The target is the Type II secretion system protein GspE N-terminal domain-containing protein from a Planctomycetota bacterium.

Target sequence: MKGMERITTVRLAEALSQAAAVPNEKITEALYQQDSTGVPFPELLVEGGDISEWDLAKLVVQHFQLPFLMASNFQIDPNAVACLPEEFLFEHRMLPLHVLGTTLTVSMPVLVTHKVLQEAQQLSSKNLFPIVGLGSENLRFLYELFPSHPRDGDDRRRKQLEKRGTGQSGDSWESIFDVGDQEVLKDLGL

Starting minibinder sequence: NKREEYRKKFEELQKAAEQGDPEKAFKLFIELLKIYNQFDDFWNSKEFKELIKAYNKIIKLAKEQQ

Computed backbone of the complex, before any changes:
């Protein structure tokens, strides 16, 4: 798809640093926390107050020249929502908007790795066309679409952080460096 | 400038929609979003409303052809 550019951890971290949007020390801390918890570092920066969700979205949209839509302004097609599993949508705060031929248009929060996009294409059997959205707005719409979905997302994420933090007794950090920059090289978005 | 580029592409979108080509119109809509999002006030501009109307028209056209 023309215009579908991989947003990797490295490219986003560089964009944040080049724009002086977040102090480099906070970016580095968020990257370490992402490695230990699996929570995407841009979400960590937003939750920590280092950058607003809006300012992050604006930076990404303008830096990577991506389309942006606020989901509240558009009709959501239930047939598009049905293309992806409910748990997958909530996990990544993805909000399908419509299907046009074999293309599924999806609003998704700022950091969506190439791996997540490939998984979504595999699960949906569609060619995904991503549009940048606000994760908090997408989550609100997802609860409107799936009102019975458990409200324990913050608890689940907090439990994952506690579990991974216990398992990160220092050895895993040194192992990451020993694997070498090429594996930790931020071209993991392939 | 960006607003002039937006105007020209929006006219192309209108022509594609009039020709009953929702896939071409949608590709033009995405390009318009990229230009529009470079405006300082893109979330609160008059172009925002016309983009919403264009989107809804494109989706309606696509459904009528299915």
């Amino acid at each position: 798809m023309k215009g579908m550019e991989r947003i990797t951890t490295v490219r986003l971290a560089e964009a944040l640093s080049q724009a002086a949007a977040v102090p480099n020390e906070k970016i580095t801390e968020a990257l370490y926390q992402q490695d230990s918890t699996g929570v995407p570092f841009p979400e960590l920066l937003v939750e920590g107050g280092d950058i607003s969700e809006w300012d992050l979205a604006k930076l990404v949209v303008q830096h990577f020249q991506l389309p942006f839509l606020m989901a509240s302004n558009f009709q959501i097609d239930p047939n598009a929502v049905a293309c992806l599993p409910e748990e997958f949508l909530f996990e990544h705060r993805m909000l399908p908007l419509h299907v046009l031929g074999t293309t599924l248009t999806v609003s998704m929060p700022v950091l969506v790795t190439h791996k997540v996009l490939q998984e979504a294409q595999q699960l949906s059997s569609k060619n995904l066309f991503p549009i940048v959205g606000l994760g908090s707005e997408n989550l609100r719409f997802l609860y409107e679409l799936f009102p019975s979905h458990p409200r324990d997302g913050d608890d689940r994420r907090r439990k994952q952080l506690e579990k991974r933090g216990t398992g990160q007794s220092g050895d895993s950090w040194e192992s990451i460096f020993d694997v070498g920059d090429q594996e930790v090289l931020k071209d993991l978005g392939l | 400038n960006k607003r002039e580029e937006y105007r020209k592409k929006f006219e192309e979108l209108q022509k594609a929609a009039e020709q009953g080509d929702p896939e071409k119109a949608f590709k033009l809509f995405i390009e318009l979003l990229k230009i529009y999002n470079q405006f300082d006030d893109f979330w609160n501009s008059k172009e925002f409303k016309e983009l919403i109307k264009a989107y809804n028209k494109i989706i309606k056209l696509a459904k009528e052809q299915q």

All structures and binding outcomes here are computed predictions, not laboratory measurements.

Problem: The reference, meaning the best design so far, is initially the starting binder. A colleague thinks the swap E23D weakens its binding. Do you agree?

Solution: No, predicted binding is comparable, and the reference stays. Binder Glu23, in helix 2, only grazes target Leu100. Aspartate keeps the charge but is shorter and makes no lasting contact, so little seems to be lost.

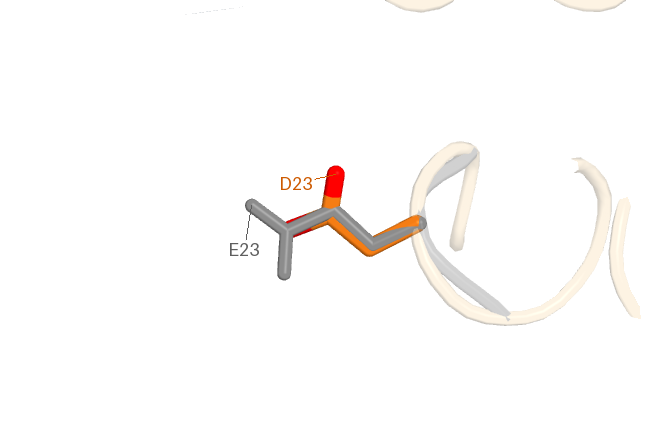
E23D is overlaid with the old side chain gray and the new orange; target residues, otherwise blue, are too distant to appear. In every panel, a dashed line is a polar contact in that particular model; a bond that most other predictions lack is treated as absent in the text.

Problem: What is the expected outcome of W43R+K46P?

Solution: Probably improved binding, and both swaps enter the reference. In the binder's loop, Arg43 rests against target Trp54 as Trp43 did, possibly offering a cation–aromatic attraction. Binder position 46, in helix 3, has no stable contact as lysine or proline. Binder Asn37 also gains a hydrogen bond to the backbone of target Phe68. Neither swap can be credited alone.

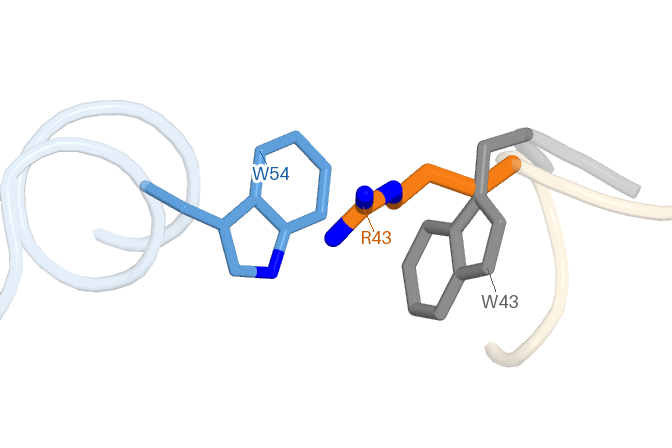
W43R is shown with target Trp54.

Problem: Is E31K+Q66M beneficial, detrimental or neutral?

Solution: Neutral in the prediction, so neither is kept. Binder position 31, in helix 2, has no lasting contact with either charge. At the binder's tip, Met66 loses the faint contact Gln66 had with target Gly101. Binder Gln38 gains a hydrogen bond to the backbone of target Val61, without evident benefit.

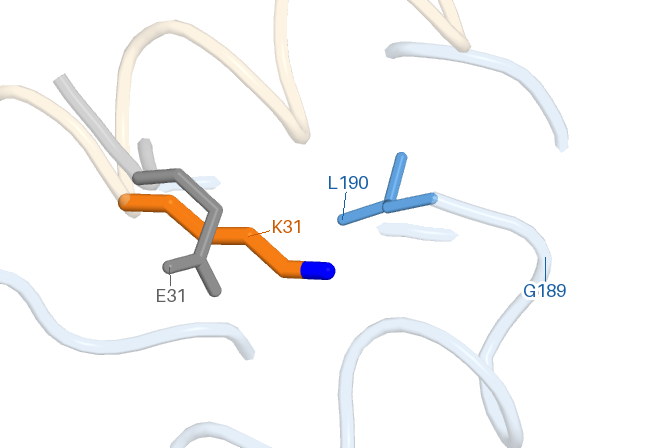
E31K is shown with target Gly189 and Leu190.

Problem: Does K27V+I30E improve binding?

Solution: No, it is a predicted regression, and the reference stands. In binder helix 2, Val27 loses the contact Lys27 made with target Leu190. Glu30 meets target Phe129 as Ile30 did, but a carboxylate may suit that nonpolar ring poorly. The hydrogen bond from binder Asn37 also moves along the target backbone from Phe68 to Leu66. Either swap could be responsible.

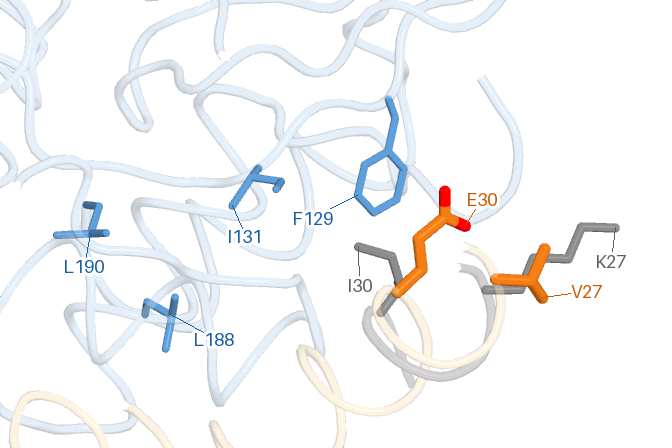
K27V+I30E is shown with target Phe129, Ile131, Leu188 and Leu190.

Problem: Is a colleague justified in expecting Q38E to bind more poorly than the reference?

Solution: Yes, modelled binding is weaker, and the swap is dropped. Binder Gln38, in helix 2, lies against target Gln62. Glutamate has a similar shape, which points to its charge as the difficulty, but the variant cannot be placed reliably, so its contacts are unknown.

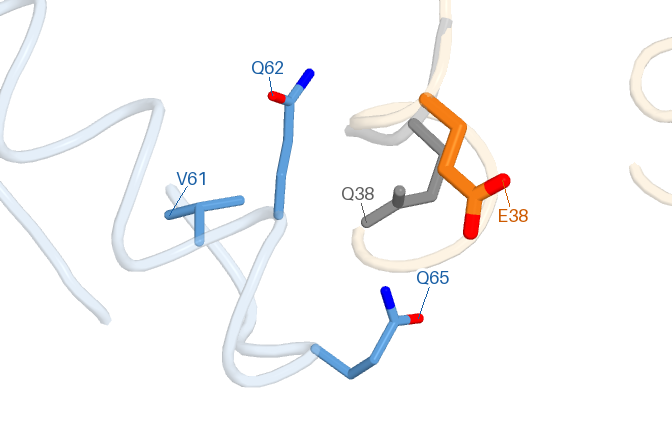
Q38E is shown with target Val61, Gln62 and Gln65.

Problem: What should be expected from A17I?

Solution: Probably stronger binding, and Ile17 joins the reference. Neither alanine nor isoleucine at this site in binder helix 1 touches the target consistently, so the contacts do not explain the gain.

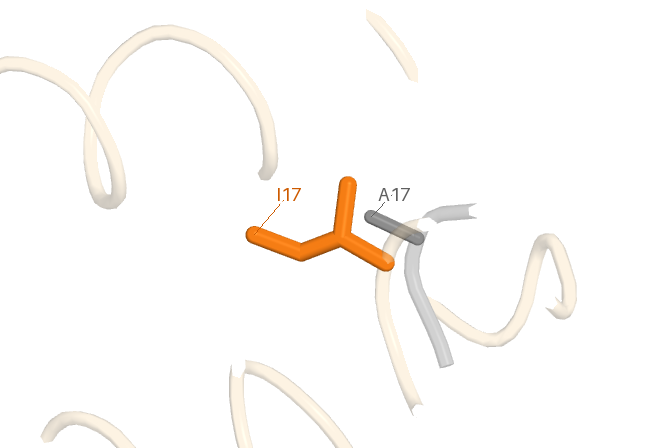
A17I is shown with no target residue near enough to draw.

Problem: Choose a label for Y55S: beneficial, detrimental or neutral.

Solution: Detrimental by prediction, so tyrosine stays. Binder Tyr55, in helix 3, sits against target Phe74 and His98 and hydrogen-bonds to the latter. Serine retains only Phe74, probably being too short to span both. Binder Asn37 again trades target Phe68 for Leu66, and new contacts from binder Gln38 and Ile59 apparently fail to compensate.

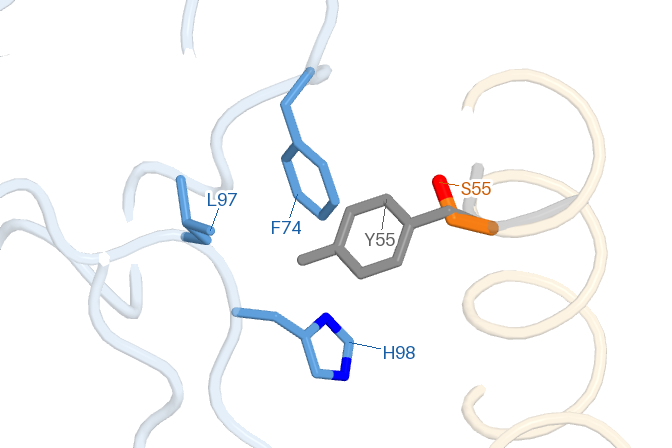
Y55S is shown with target Phe74, Leu97 and His98.

Problem: Is F42M an improvement?

Solution: Yes, a computed improvement, and it is carried forward. In the binder's loop, Phe42 touches target Trp54 and Phe68, whereas Met42 touches only Phe68. A flexible nonpolar chain may fit more easily than a rigid ring, though the contacts alone do not show why.

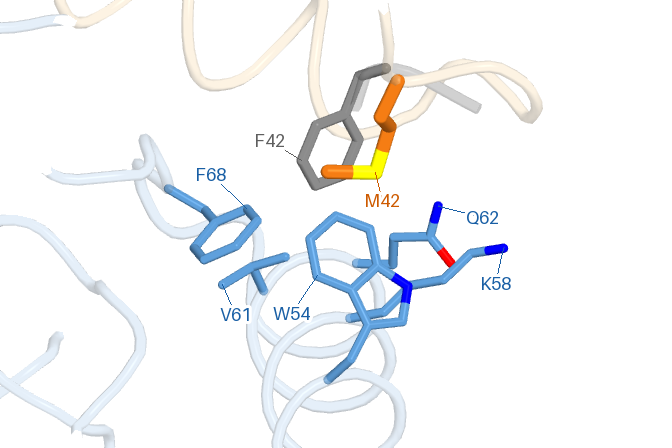
F42M is shown with target Trp54, Lys58, Val61, Gln62 and Phe68.

Problem: A colleague suspects that N37M weakens binding. Is that so?

Solution: Yes, predicted binding is far weaker, and Asn37 is retained. From binder helix 2, it lies against target Phe68 and hydrogen-bonds to that residue's backbone, while its own backbone bonds to target Gln62. Methionine lacks the side-chain amide, a plausible cause, although its pose is too uncertain to interpret.

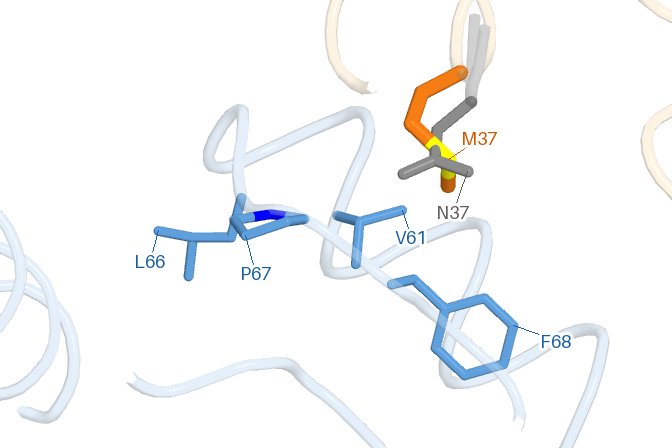
N37M is shown with target Val61, Leu66, Pro67 and Phe68.

Problem: What is the likely outcome of Q38R+F48M?

Solution: Greatly diminished binding is predicted, and the reference is unchanged. Binder Gln38 hydrogen-bonds to the backbone of target Val61 and Gln62; the longer Arg38 bonds to target Gln65 instead. In binder helix 3, Phe48 contacts target Leu69 and Asn73, while Met48 meets Phe74. Binder Leu33 loses packing and Asn37 loses its bond to target Phe68. Despite a new salt bridge from binder Lys63 to target Asp77, the rearrangement seems unfavorable, and this step cannot separate the swaps.

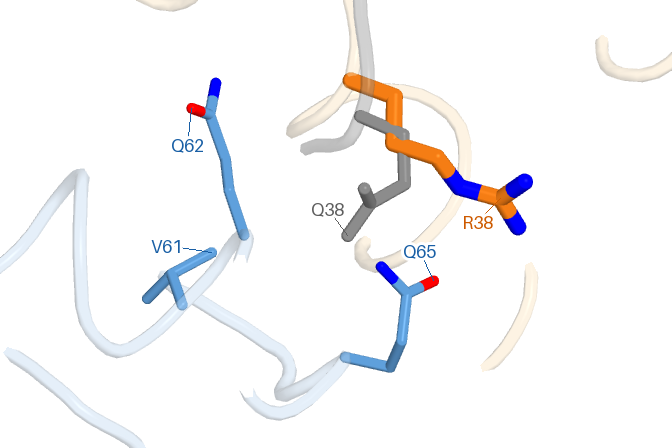
Q38R is shown with target Val61, Gln62 and Gln65.

Problem: Would you call L33M+R43K beneficial, detrimental or neutral?

Solution: Strongly detrimental in the model, so both are discarded. Binder Leu33, in helix 2, covers target Pro67, Phe68 and Leu69, but Met33 reaches only Leu69. Binder Lys43 keeps arginine's charge and its contact with target Trp54, while binder Asn37 leaves target Phe68. Losing leucine's branched shape may matter, but neither swap is tested alone.

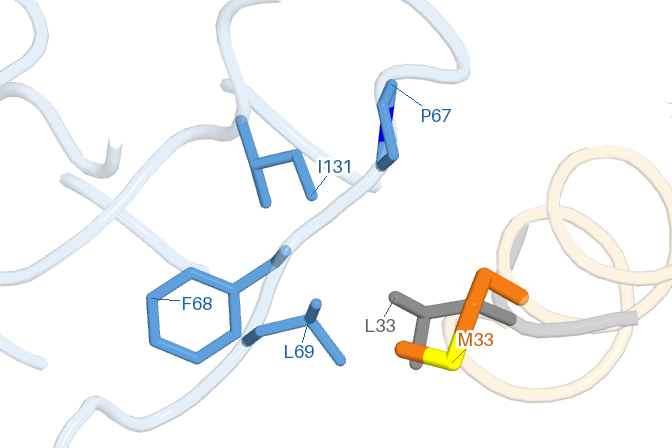
L33M is shown with target Pro67, Phe68, Leu69 and Ile131.

Problem: Does I30A improve on the reference?

Solution: Yes, predicted binding improves, making this the new reference. Binder Ile30 touches target Pro67, Phe129 and Ile131, and Ala30 keeps only Phe129. However, binder Glu23 now rests on target Leu100, and binder Tyr55 and Ile59 engage target Gln75. The smaller side chain may let the helices settle more favorably.

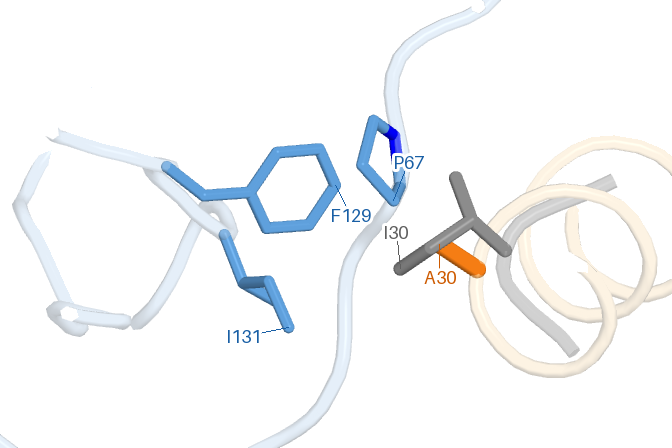
I30A is shown with target Pro67, Phe129 and Ile131.

Problem: Does F26Y bind more poorly, as a colleague believes?

Solution: Yes, far more poorly by prediction, so phenylalanine stays. Binder Phe26, in helix 2, nestles among target His98, Leu100, Thr105 and Phe129. Tyrosine keeps these neighbors and adds a hydrogen bond to Thr105, yet binder Tyr55 and Ile59 lose target Gln75. Accommodating the hydroxyl may cost more than its bond returns.

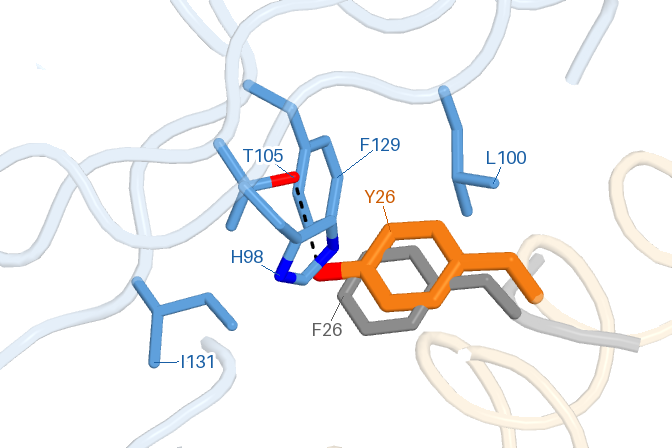
F26Y is shown with target His98, Leu100, Thr105 and Phe129.

Problem: What outcome is expected for N56K?

Solution: Probably unchanged binding, and the reference stays. Binder Asn56, in helix 3, hydrogen-bonds to target Gln75. Lysine only brushes that residue, and binder Ile59 loses contact with it, suggesting that these particular interactions are dispensable.

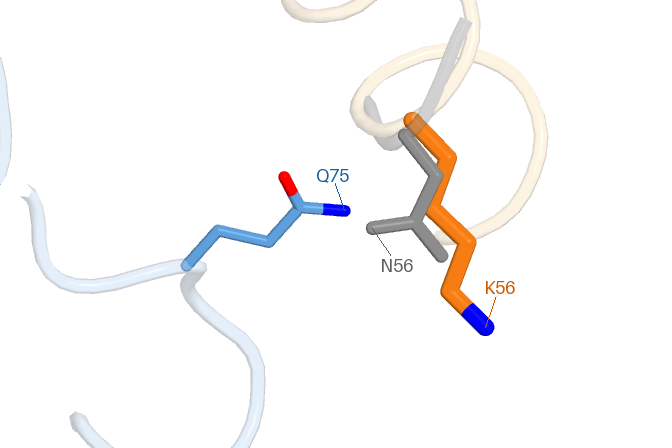
N56K is shown with target Gln75.

Problem: Which label fits I52V: beneficial, detrimental or neutral?

Solution: Detrimental, with a large predicted loss, so it is not kept. Binder Ile52, in helix 3, contacts target Leu69 and Asn73; the shorter valine meets Asn73 and Phe74. Binder Phe48 also loses target Leu69, and binder Asn56 and Ile59 lose target Gln75. As the previous step tolerates weakening those Gln75 contacts, uncovering Leu69 is the likelier cause.

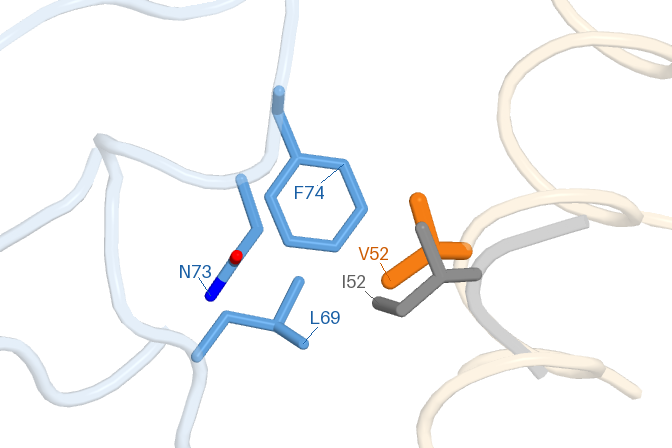
I52V is shown with target Leu69, Asn73 and Phe74.

Problem: Does N37V represent an improvement?

Solution: No, it is a large computed regression, and the reference stands. Binder Val37 preserves asparagine's packing against target Val61 and Phe68 and the backbone bond to target Gln62, but cannot hydrogen-bond through its side chain. Binder Tyr36 bonds to the target Phe68 backbone instead, while binder Glu23, Phe26 and Tyr55 lose contacts. Together with N37M, this suggests that the amide matters.

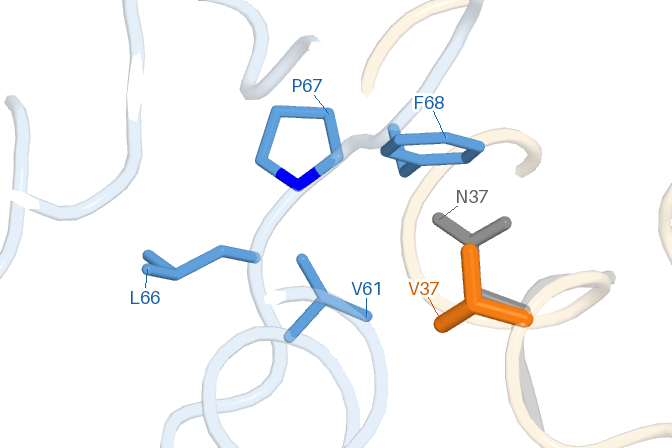
N37V is shown with target Val61, Leu66, Pro67 and Phe68.

The best design overall carries A17I+I30A+F42M+W43R+K46P and is predicted to bind far better than the start.

Final sequence: NKREEYRKKFEELQKAIEQGDPEKAFKLFAELLKIYNQFDDMRNSPEFKELIKAYNKIIKLAKEQQ

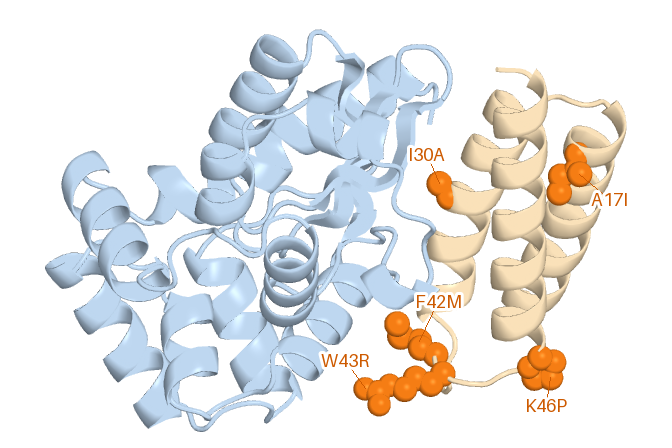
The final complex shows the target in pale blue and the binder in pale orange, with changed side chains as orange spheres.

The predictions favor a binder that combines closely fitted nonpolar packing with hydrogen bonds to the target backbone. In binder helix 2, that means phenylalanine at 26 against the target's strands, a small alanine at 30, probably leucine at 33 over target Pro67 and Leu69, and the neutral amides Asn37 and Gln38. In the binder's loop, they favor methionine at 42 beside target Phe68; Arg43, next to target Trp54, is supported only together with Pro46. In binder helix 3, Ile52 and probably Phe48 should cover target Leu69, with Tyr55 spanning target Phe74 and His98.

The predictions disfavor a ring hydroxyl at binder position 26, nonpolar replacements at 37, shorter side chains at 52 and 55, and, less certainly, charge at 30 or 38.